A tryptophan in a loop near the start of the chain is the most distinctive residue of this site, a large aromatic ring beside helices rich in alanine, leucine and isoleucine. The target is an ArsR/SmtB family transcription factor from Gulosibacter, possibly just one domain of it, and the binder is a three-helix minibinder of 66 residues.

Target sequence: MSNSPALPSPARRGSGFAWPGRVGDEAISADAAAALADALAIVADTARIRILSLLASHDPRPMTVTELTEALGCSQATVSHHLKLLVAAEVVTVERAGNWRLYRPDADALGRLIASVSTHD

Starting binder: SRLIFYVAKLLQIIRNSDFSEEKKESMHEALYYLIKLYIKKNGISDEEAEEVLKFTEENYDWVVGN

The predicted pose of the binder on its target:
Amino acid sequence: MSNSPALPSPARRGSGFAWPGRVGDEAISADAAAALADALAIVADTARIRILSLLASHDPRPMTVTELTEALGCSQATVSHHLKLLVAAEVVTVERAGNWRLYRPDADALGRLIASVSTHD
Amino acid sequence: SRLIFYVAKLLQIIRNSDFSEEKKESMHEALYYLIKLYIKKNGISDEEAEEVLKFTEENYDWVVGN
Repeated sequence: MSNSPALPSPARRGSGFAWPGRVGDEAISADAAAALADALAIVADTARIRILSLLASHDPRPMTVTELTEALGCSQATVSHHLKLLVAAEVVTVERAGNWRLYRPDADALGRLIASVSTHD
Repeated sequence: SRLIFYVAKLLQIIRNSDFSEEKKESMHEALYYLIKLYIKKNGISDEEAEEVLKFTEENYDWVVGN
């Protein structure tokens, strides 16, 4: 019963939406759909969205936990916890540079979600 | 292929999930932000970016079940 929404500007051409109906549109399994929804739900938190916004505005310069803590006004333990969740959800990357952990937004996060729902050419 | 097709699939996944309406609202916001990040880093044309973001916004009520 999902009459999917029409593509953008539904009245753009007046023609009915043709959902991309490529043969071999392997329907994403229920388990994979649930996993994708769960991953997105991890990101769906006010503090975590703010962290992503800060990282994006600083990109290509990474940020440390200390810098994020100062910007957010939360405890460092709280920010570190959020970062662990975002890294596990693969929407943030972390690398070490000496004694520092440097965090960046993972600009390919949406691309990976897209790959899991796409059909191959 | 077109980014908008895949965004539509992701919106449908949110809608069909077992999460509450309130959580689906937050998931929609998170997806919207991830789209903006993707657009910034992947050289998406201004025209396609506007289409995708507008499509995502226009389908908010459908996604969250209102």

Every structure and every verdict here comes from computation, and none from experiment. Each step alters the best design so far, called the reference, and is compared with it.

Problem: The binder's Ile4, in helix 1, only grazes the target's Pro8. What does Ile4Thr do?

Solution: The variant is level with the reference by the score, and the change is not kept. Thr4 lies against the target's Phe17 and the pose shifts, with neighbouring contacts both gained and lost. These exchanges may simply cancel out.

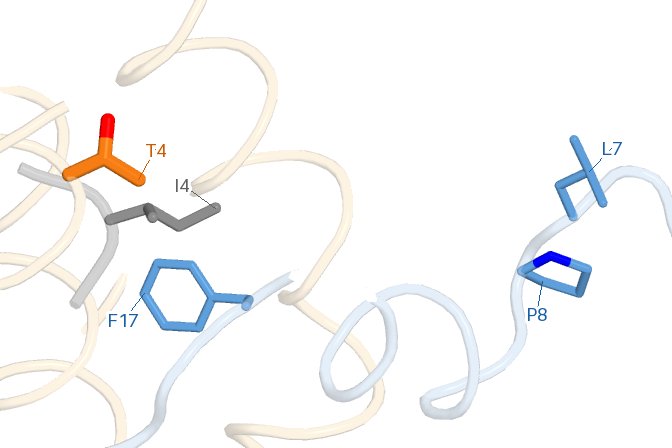
Ile4Thr near the target's Leu7, Pro8 and Phe17, with the old side chain in gray, the new one in orange and target residues in blue. Dashes in these pictures mark polar contacts in a single prediction; only those that persist from model to model count as bonds in the text.

Problem: In helix 2, the binder's Lys41 forms a salt bridge with the target's Asp59 and rests on its Ala107. How does Lys41Arg fare?

Solution: The two tie in silico, so lysine stays. Arginine keeps both interactions, which suggests that either long, positive side chain can serve here.

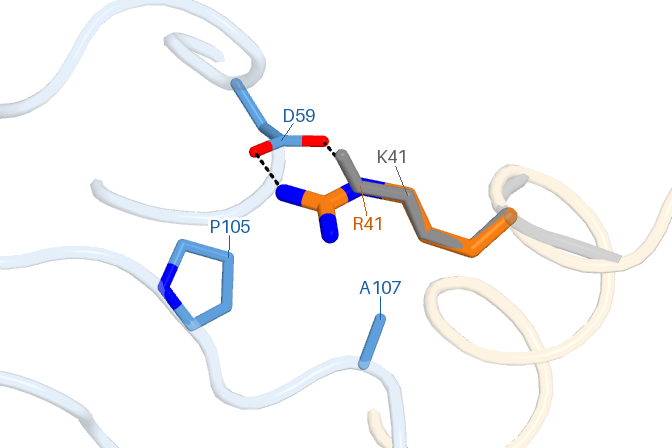
Lys41Arg with the target's Asp59, Pro105 and Ala107, the old binder overlaid on the new pose.

Problem: The binder's Ile35, also in helix 2, leans on the target's Leu110. What follows from Ile35Val?

Solution: The score is essentially unmoved, and the reference stands. Although the pose shifts, valine still reaches Leu110, so isoleucine's extra carbon seems dispensable.

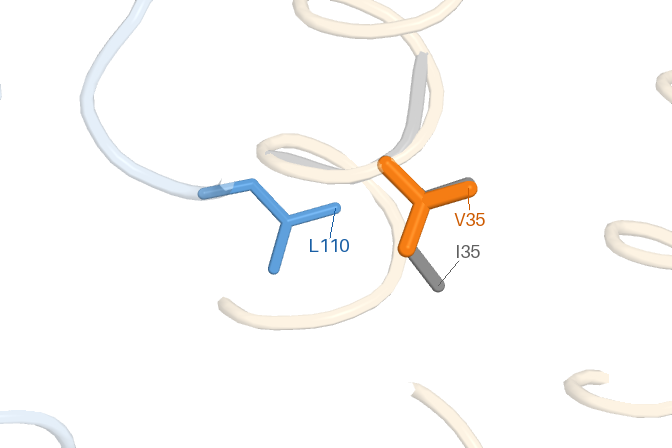
Ile35Val beside the target's Leu110, with the old binder superimposed on the new pose.

Problem: Further along helix 2, the binder's Tyr38 covers the target's Leu110 and Gly111. What happens with Tyr38Gln?

Solution: The variant underperforms in silico and is dropped. No reliable pose emerges, so its contacts cannot be read. Glycine leaves room for a flat ring to lie close to a helix, and a flexible, polar glutamine is probably a poor substitute on that patch.

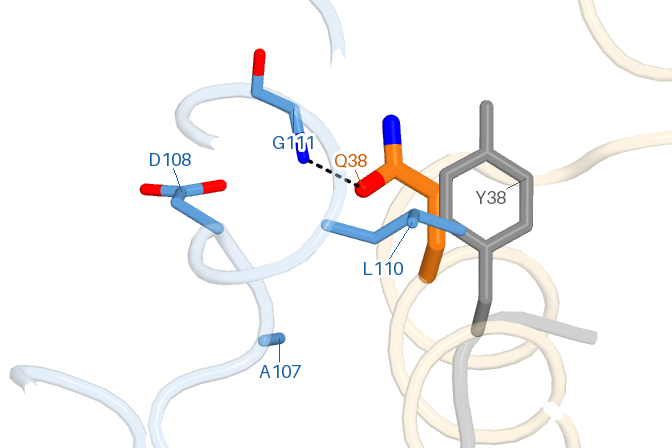
Tyr38Gln near the target's Ala107, Asp108, Leu110 and Gly111.

Problem: The binder's Leu34, in helix 2, touches the target's Val91. Where does Leu34Ile lead?

Solution: It leads to a draw by the score, and leucine remains. Isoleucine meets the target's Ala109, Leu110 and Leu113 instead, apparently trading one hydrophobic contact surface for another of similar worth.

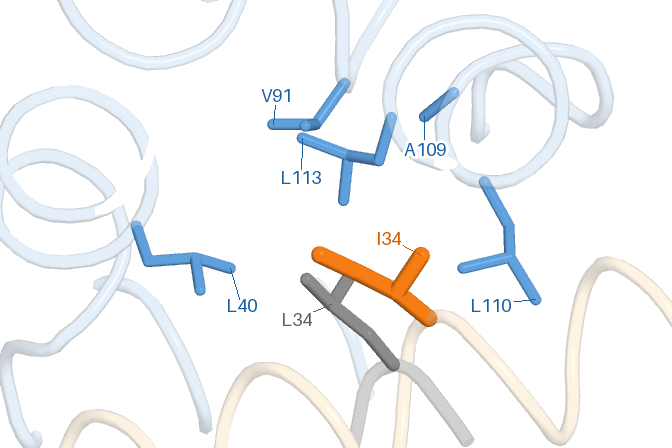
Leu34Ile among the target's Leu40, Val91, Ala109, Leu110 and Leu113.

Problem: In helix 3, the binder's Glu51 sits against the target's Pro8. What is the effect of Glu51Leu?

Solution: There is no real difference in silico, and the change is left behind. Leu51 finds no lasting partner on the target, so the original contact probably contributes little.

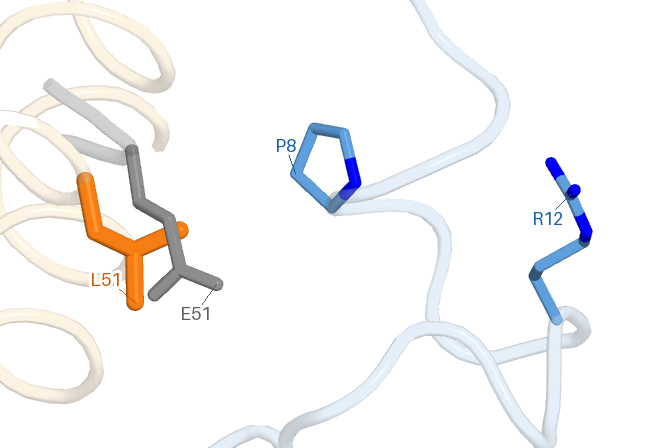
Glu51Leu near the target's Pro8 and Arg12.

Problem: The binder's Arg2, at the start of helix 1, has no consistent contact with the target. What comes of Arg2Lys?

Solution: The variant scores on a par with the reference, which is retained. Lysine keeps the charge and likewise stays clear of the target, as might be expected of a conservative swap outside the interface.

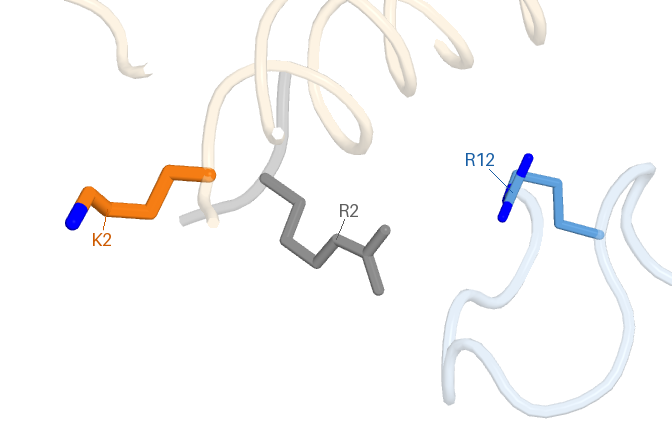
Arg2Lys and the target's Arg12.

Problem: The binder's Ser26, in helix 2, touches the target's Ala44. How does Ser26Leu compare?

Solution: It is superior by the score and becomes the reference. Leucine keeps Ala44 and extends to the target's Ile49 as the pose shifts. It likely covers nonpolar surface that the small, polar serine cannot reach, and leucine is also the better helix former.

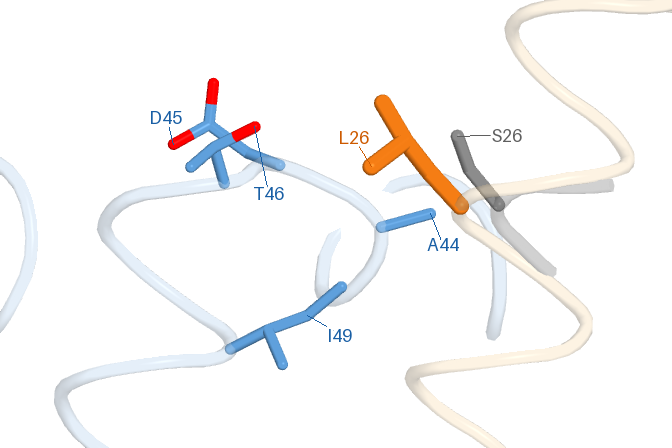
Ser26Leu beside the target's Ala44, Asp45, Thr46 and Ile49.

Problem: In the new reference, the binder's Leu31 in helix 2 just brushes the target's Leu40. What does Leu31Trp bring?

Solution: The variant is far inferior by the score and is discarded. Tryptophan contacts the target's Leu40, Leu110 and Leu113, and the pose shifts, giving helix 1 new contacts too. These gains do not explain the drop. One possibility is that the bulky ring disturbs how the surrounding helices fit together.

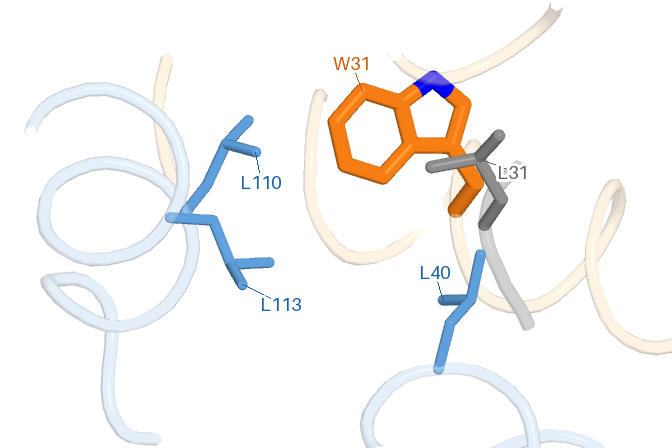
Leu31Trp with the target's Leu40, Leu110 and Leu113.

Problem: The binder's Leu26 spans the target's Ala44 and Ile49. What happens with Leu26Ala?

Solution: Alanine underperforms in silico, so leucine stays. Ala26 reaches only Ala44, and in the shifted pose the binder's Ala30 also loses the target's Ile49. Alanine forms helices well, yet it falls short of leucine just as serine does, which points to hydrophobic reach as the likely advantage.

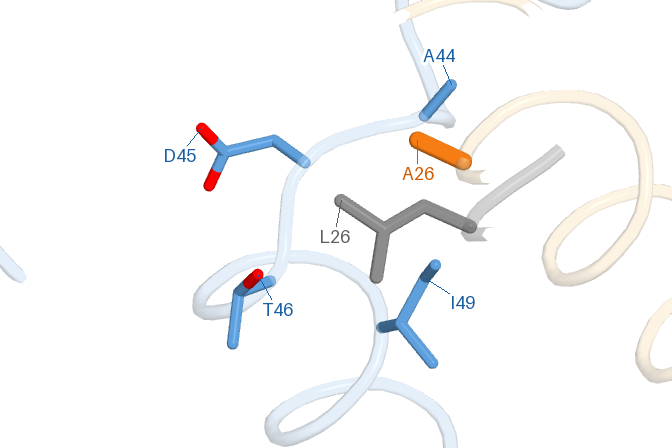
Leu26Ala beside the target's Ala44, Asp45, Thr46 and Ile49.

Problem: The binder's Ile14, in helix 1, nestles against the target's Leu40. How does Ile14Asn turn out?

Solution: It underperforms by a wide margin in silico and is not kept. The model cannot place this variant with confidence. A leucine side chain offers asparagine's amide no hydrogen-bonding partner, so burying it there is probably costly, and the binder's own helix may suffer as well.

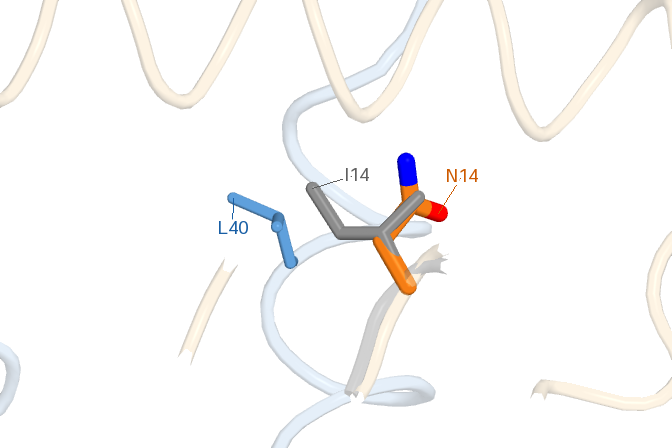
Ile14Asn by the target's Leu40, with the variant overlaid on the earlier design's pose.

Problem: The binder's Leu37, in helix 2, lies on the target's Ala56 and Pro105. What does Leu37Ile do?

Solution: Isoleucine outperforms leucine in silico, and this variant is the new reference. Ile37 keeps both partners and adds the target's Leu52 and Ala107. The pose shifts, bringing the binder's Gln12 to the target's Trp19 and the binder's Trp62 to the target's Phe17. Since the two side chains are isomers, the gain probably comes from shape, with a branch nearer the backbone suiting this hollow.

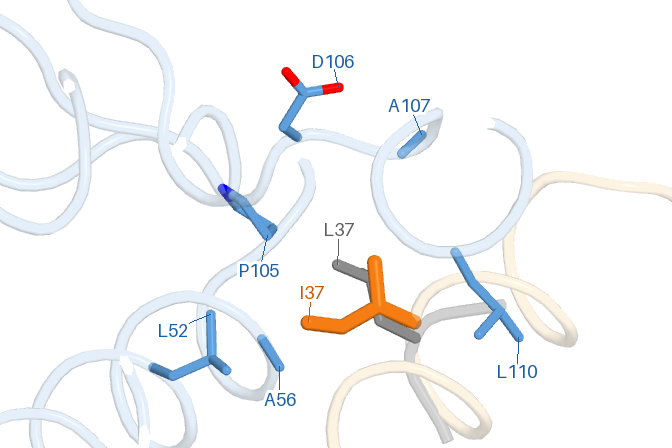
Leu37Ile among the target's Leu52, Ala56, Pro105, Asp106, Ala107 and Leu110.

Problem: In the loop between helices 1 and 2, the binder's Phe19 rests on the target's Ala37 and Ala41. What is the result of Phe19Tyr?

Solution: The variant is superior by the score and is carried forward. Tyrosine keeps the alanine contacts and also touches the target's Asp38, forming a hydrogen bond with it. The added hydroxyl plausibly accounts for the gain, supplying a polar partner while the ring stays on nonpolar surface.

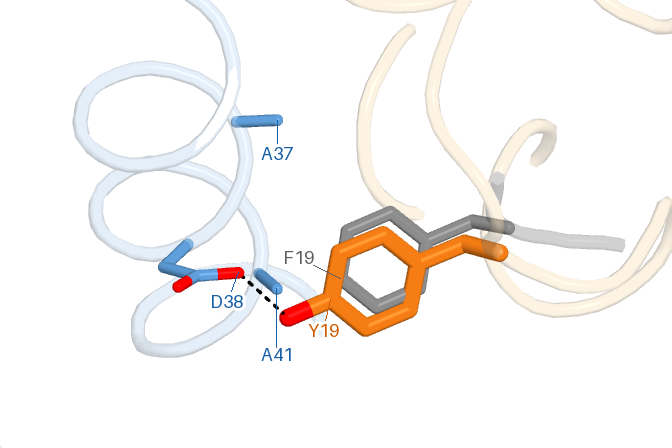
The binder's Phe19Tyr change with the target's Ala37, Asp38 and Ala41.

Problem: The binder's Lys41 still pairs with the target's Asp59 and touches its Ala107. How does Lys41Tyr compare?

Solution: Neither has the edge in silico, and lysine is retained. Tyrosine replaces the salt bridge with a hydrogen bond to Asp59 and lies against both target residues. With lysine, arginine and tyrosine all tolerated, positive charge appears optional here.

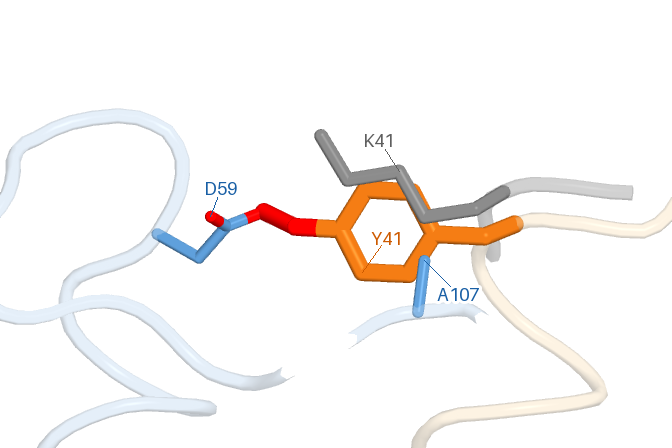
Lys41Tyr beside the target's Asp59 and Ala107.

Problem: The binder's Tyr33, in helix 2, contacts the target's Ile49, Leu52 and Ser53, while the binder's Gly65, in the tail, has no steady partner. What do Tyr33Leu and Gly65Ser do together?

Solution: The pair outperforms the reference in silico, and both changes are kept. Leu33 holds on to Leu52 and Ser53 but gives up Ile49, and Ser65 remains away from the target. The contacts offer no clear explanation. Leucine may fit more comfortably, or serine may steady the tail, but neither change is tested alone, so neither can take the credit.

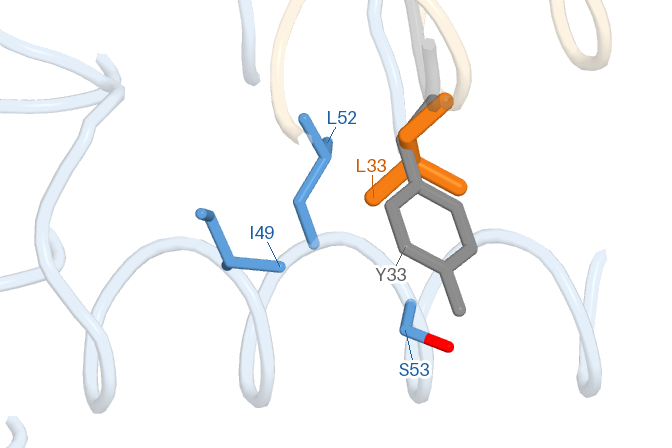
Tyr33Leu with the target's Ile49, Leu52 and Ser53.

Problem: In helix 1, the binder's Phe5 sits against the target's Phe17 and Pro20. What follows from Phe5Ser?

Solution: The score barely registers the change, and phenylalanine stays. Ser5 makes no persistent contact and the pose shifts. Losing a whole ring at so little cost suggests that this contact with the target's N-terminal region adds little.

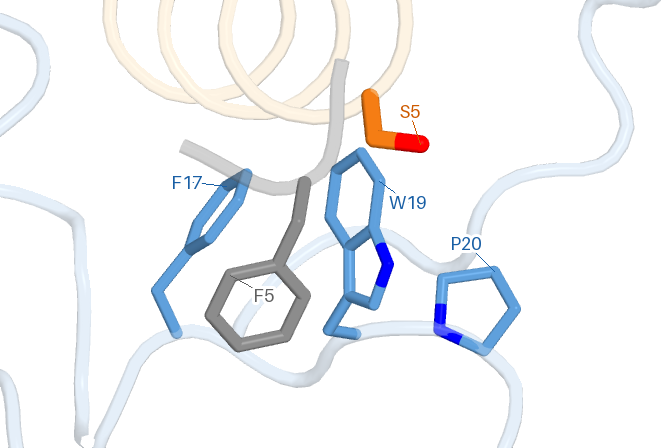
Phe5Ser near the target's Phe17, Trp19 and Pro20.

The best design overall carries Phe19Tyr, Ser26Leu, Tyr33Leu, Leu37Ile and Gly65Ser. It is far superior to the starting binder by the score, and its interface is predicted with confidence.

Final binder: SRLIFYVAKLLQIIRNSDYSEEKKELMHEALYLLIKIYIKKNGISDEEAEEVLKFTEENYDWVVSN

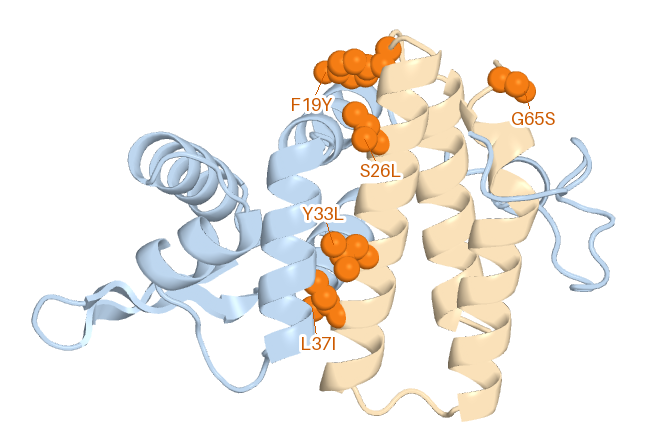
The final complex, with the target in pale blue, the binder in pale orange and the side chains that differ from the start as orange spheres.

The predictions favor a mostly hydrophobic interface carried by the binder's helices 1 and 2. They call for a nonpolar side chain such as isoleucine at binder position 14, against the target's Leu40, and tyrosine over glutamine at 38, on the target's Leu110 and Gly111. Position 26 prefers a leucine long enough to reach the target's Ile49, and position 37 prefers isoleucine between the target's Leu52, Ala56, Pro105 and Ala107. At the polar edge, tyrosine at binder position 19 combines packing with a hydrogen bond to the target's Asp38. Leucine at 33 and serine at 65 are supported only as a pair.

Binder positions 2, 4, 5 and 51 accept the substitutions tried, 34 and 35 tolerate similar aliphatic residues, and 41 takes several long side chains able to meet the target's Asp59. Contacts with the target's Trp19 come and go without clear consequence. What the predictions disfavor is a polar amide at binder position 14 or 38, a small side chain at 26, and tryptophan at 31, even though it touches more of the target.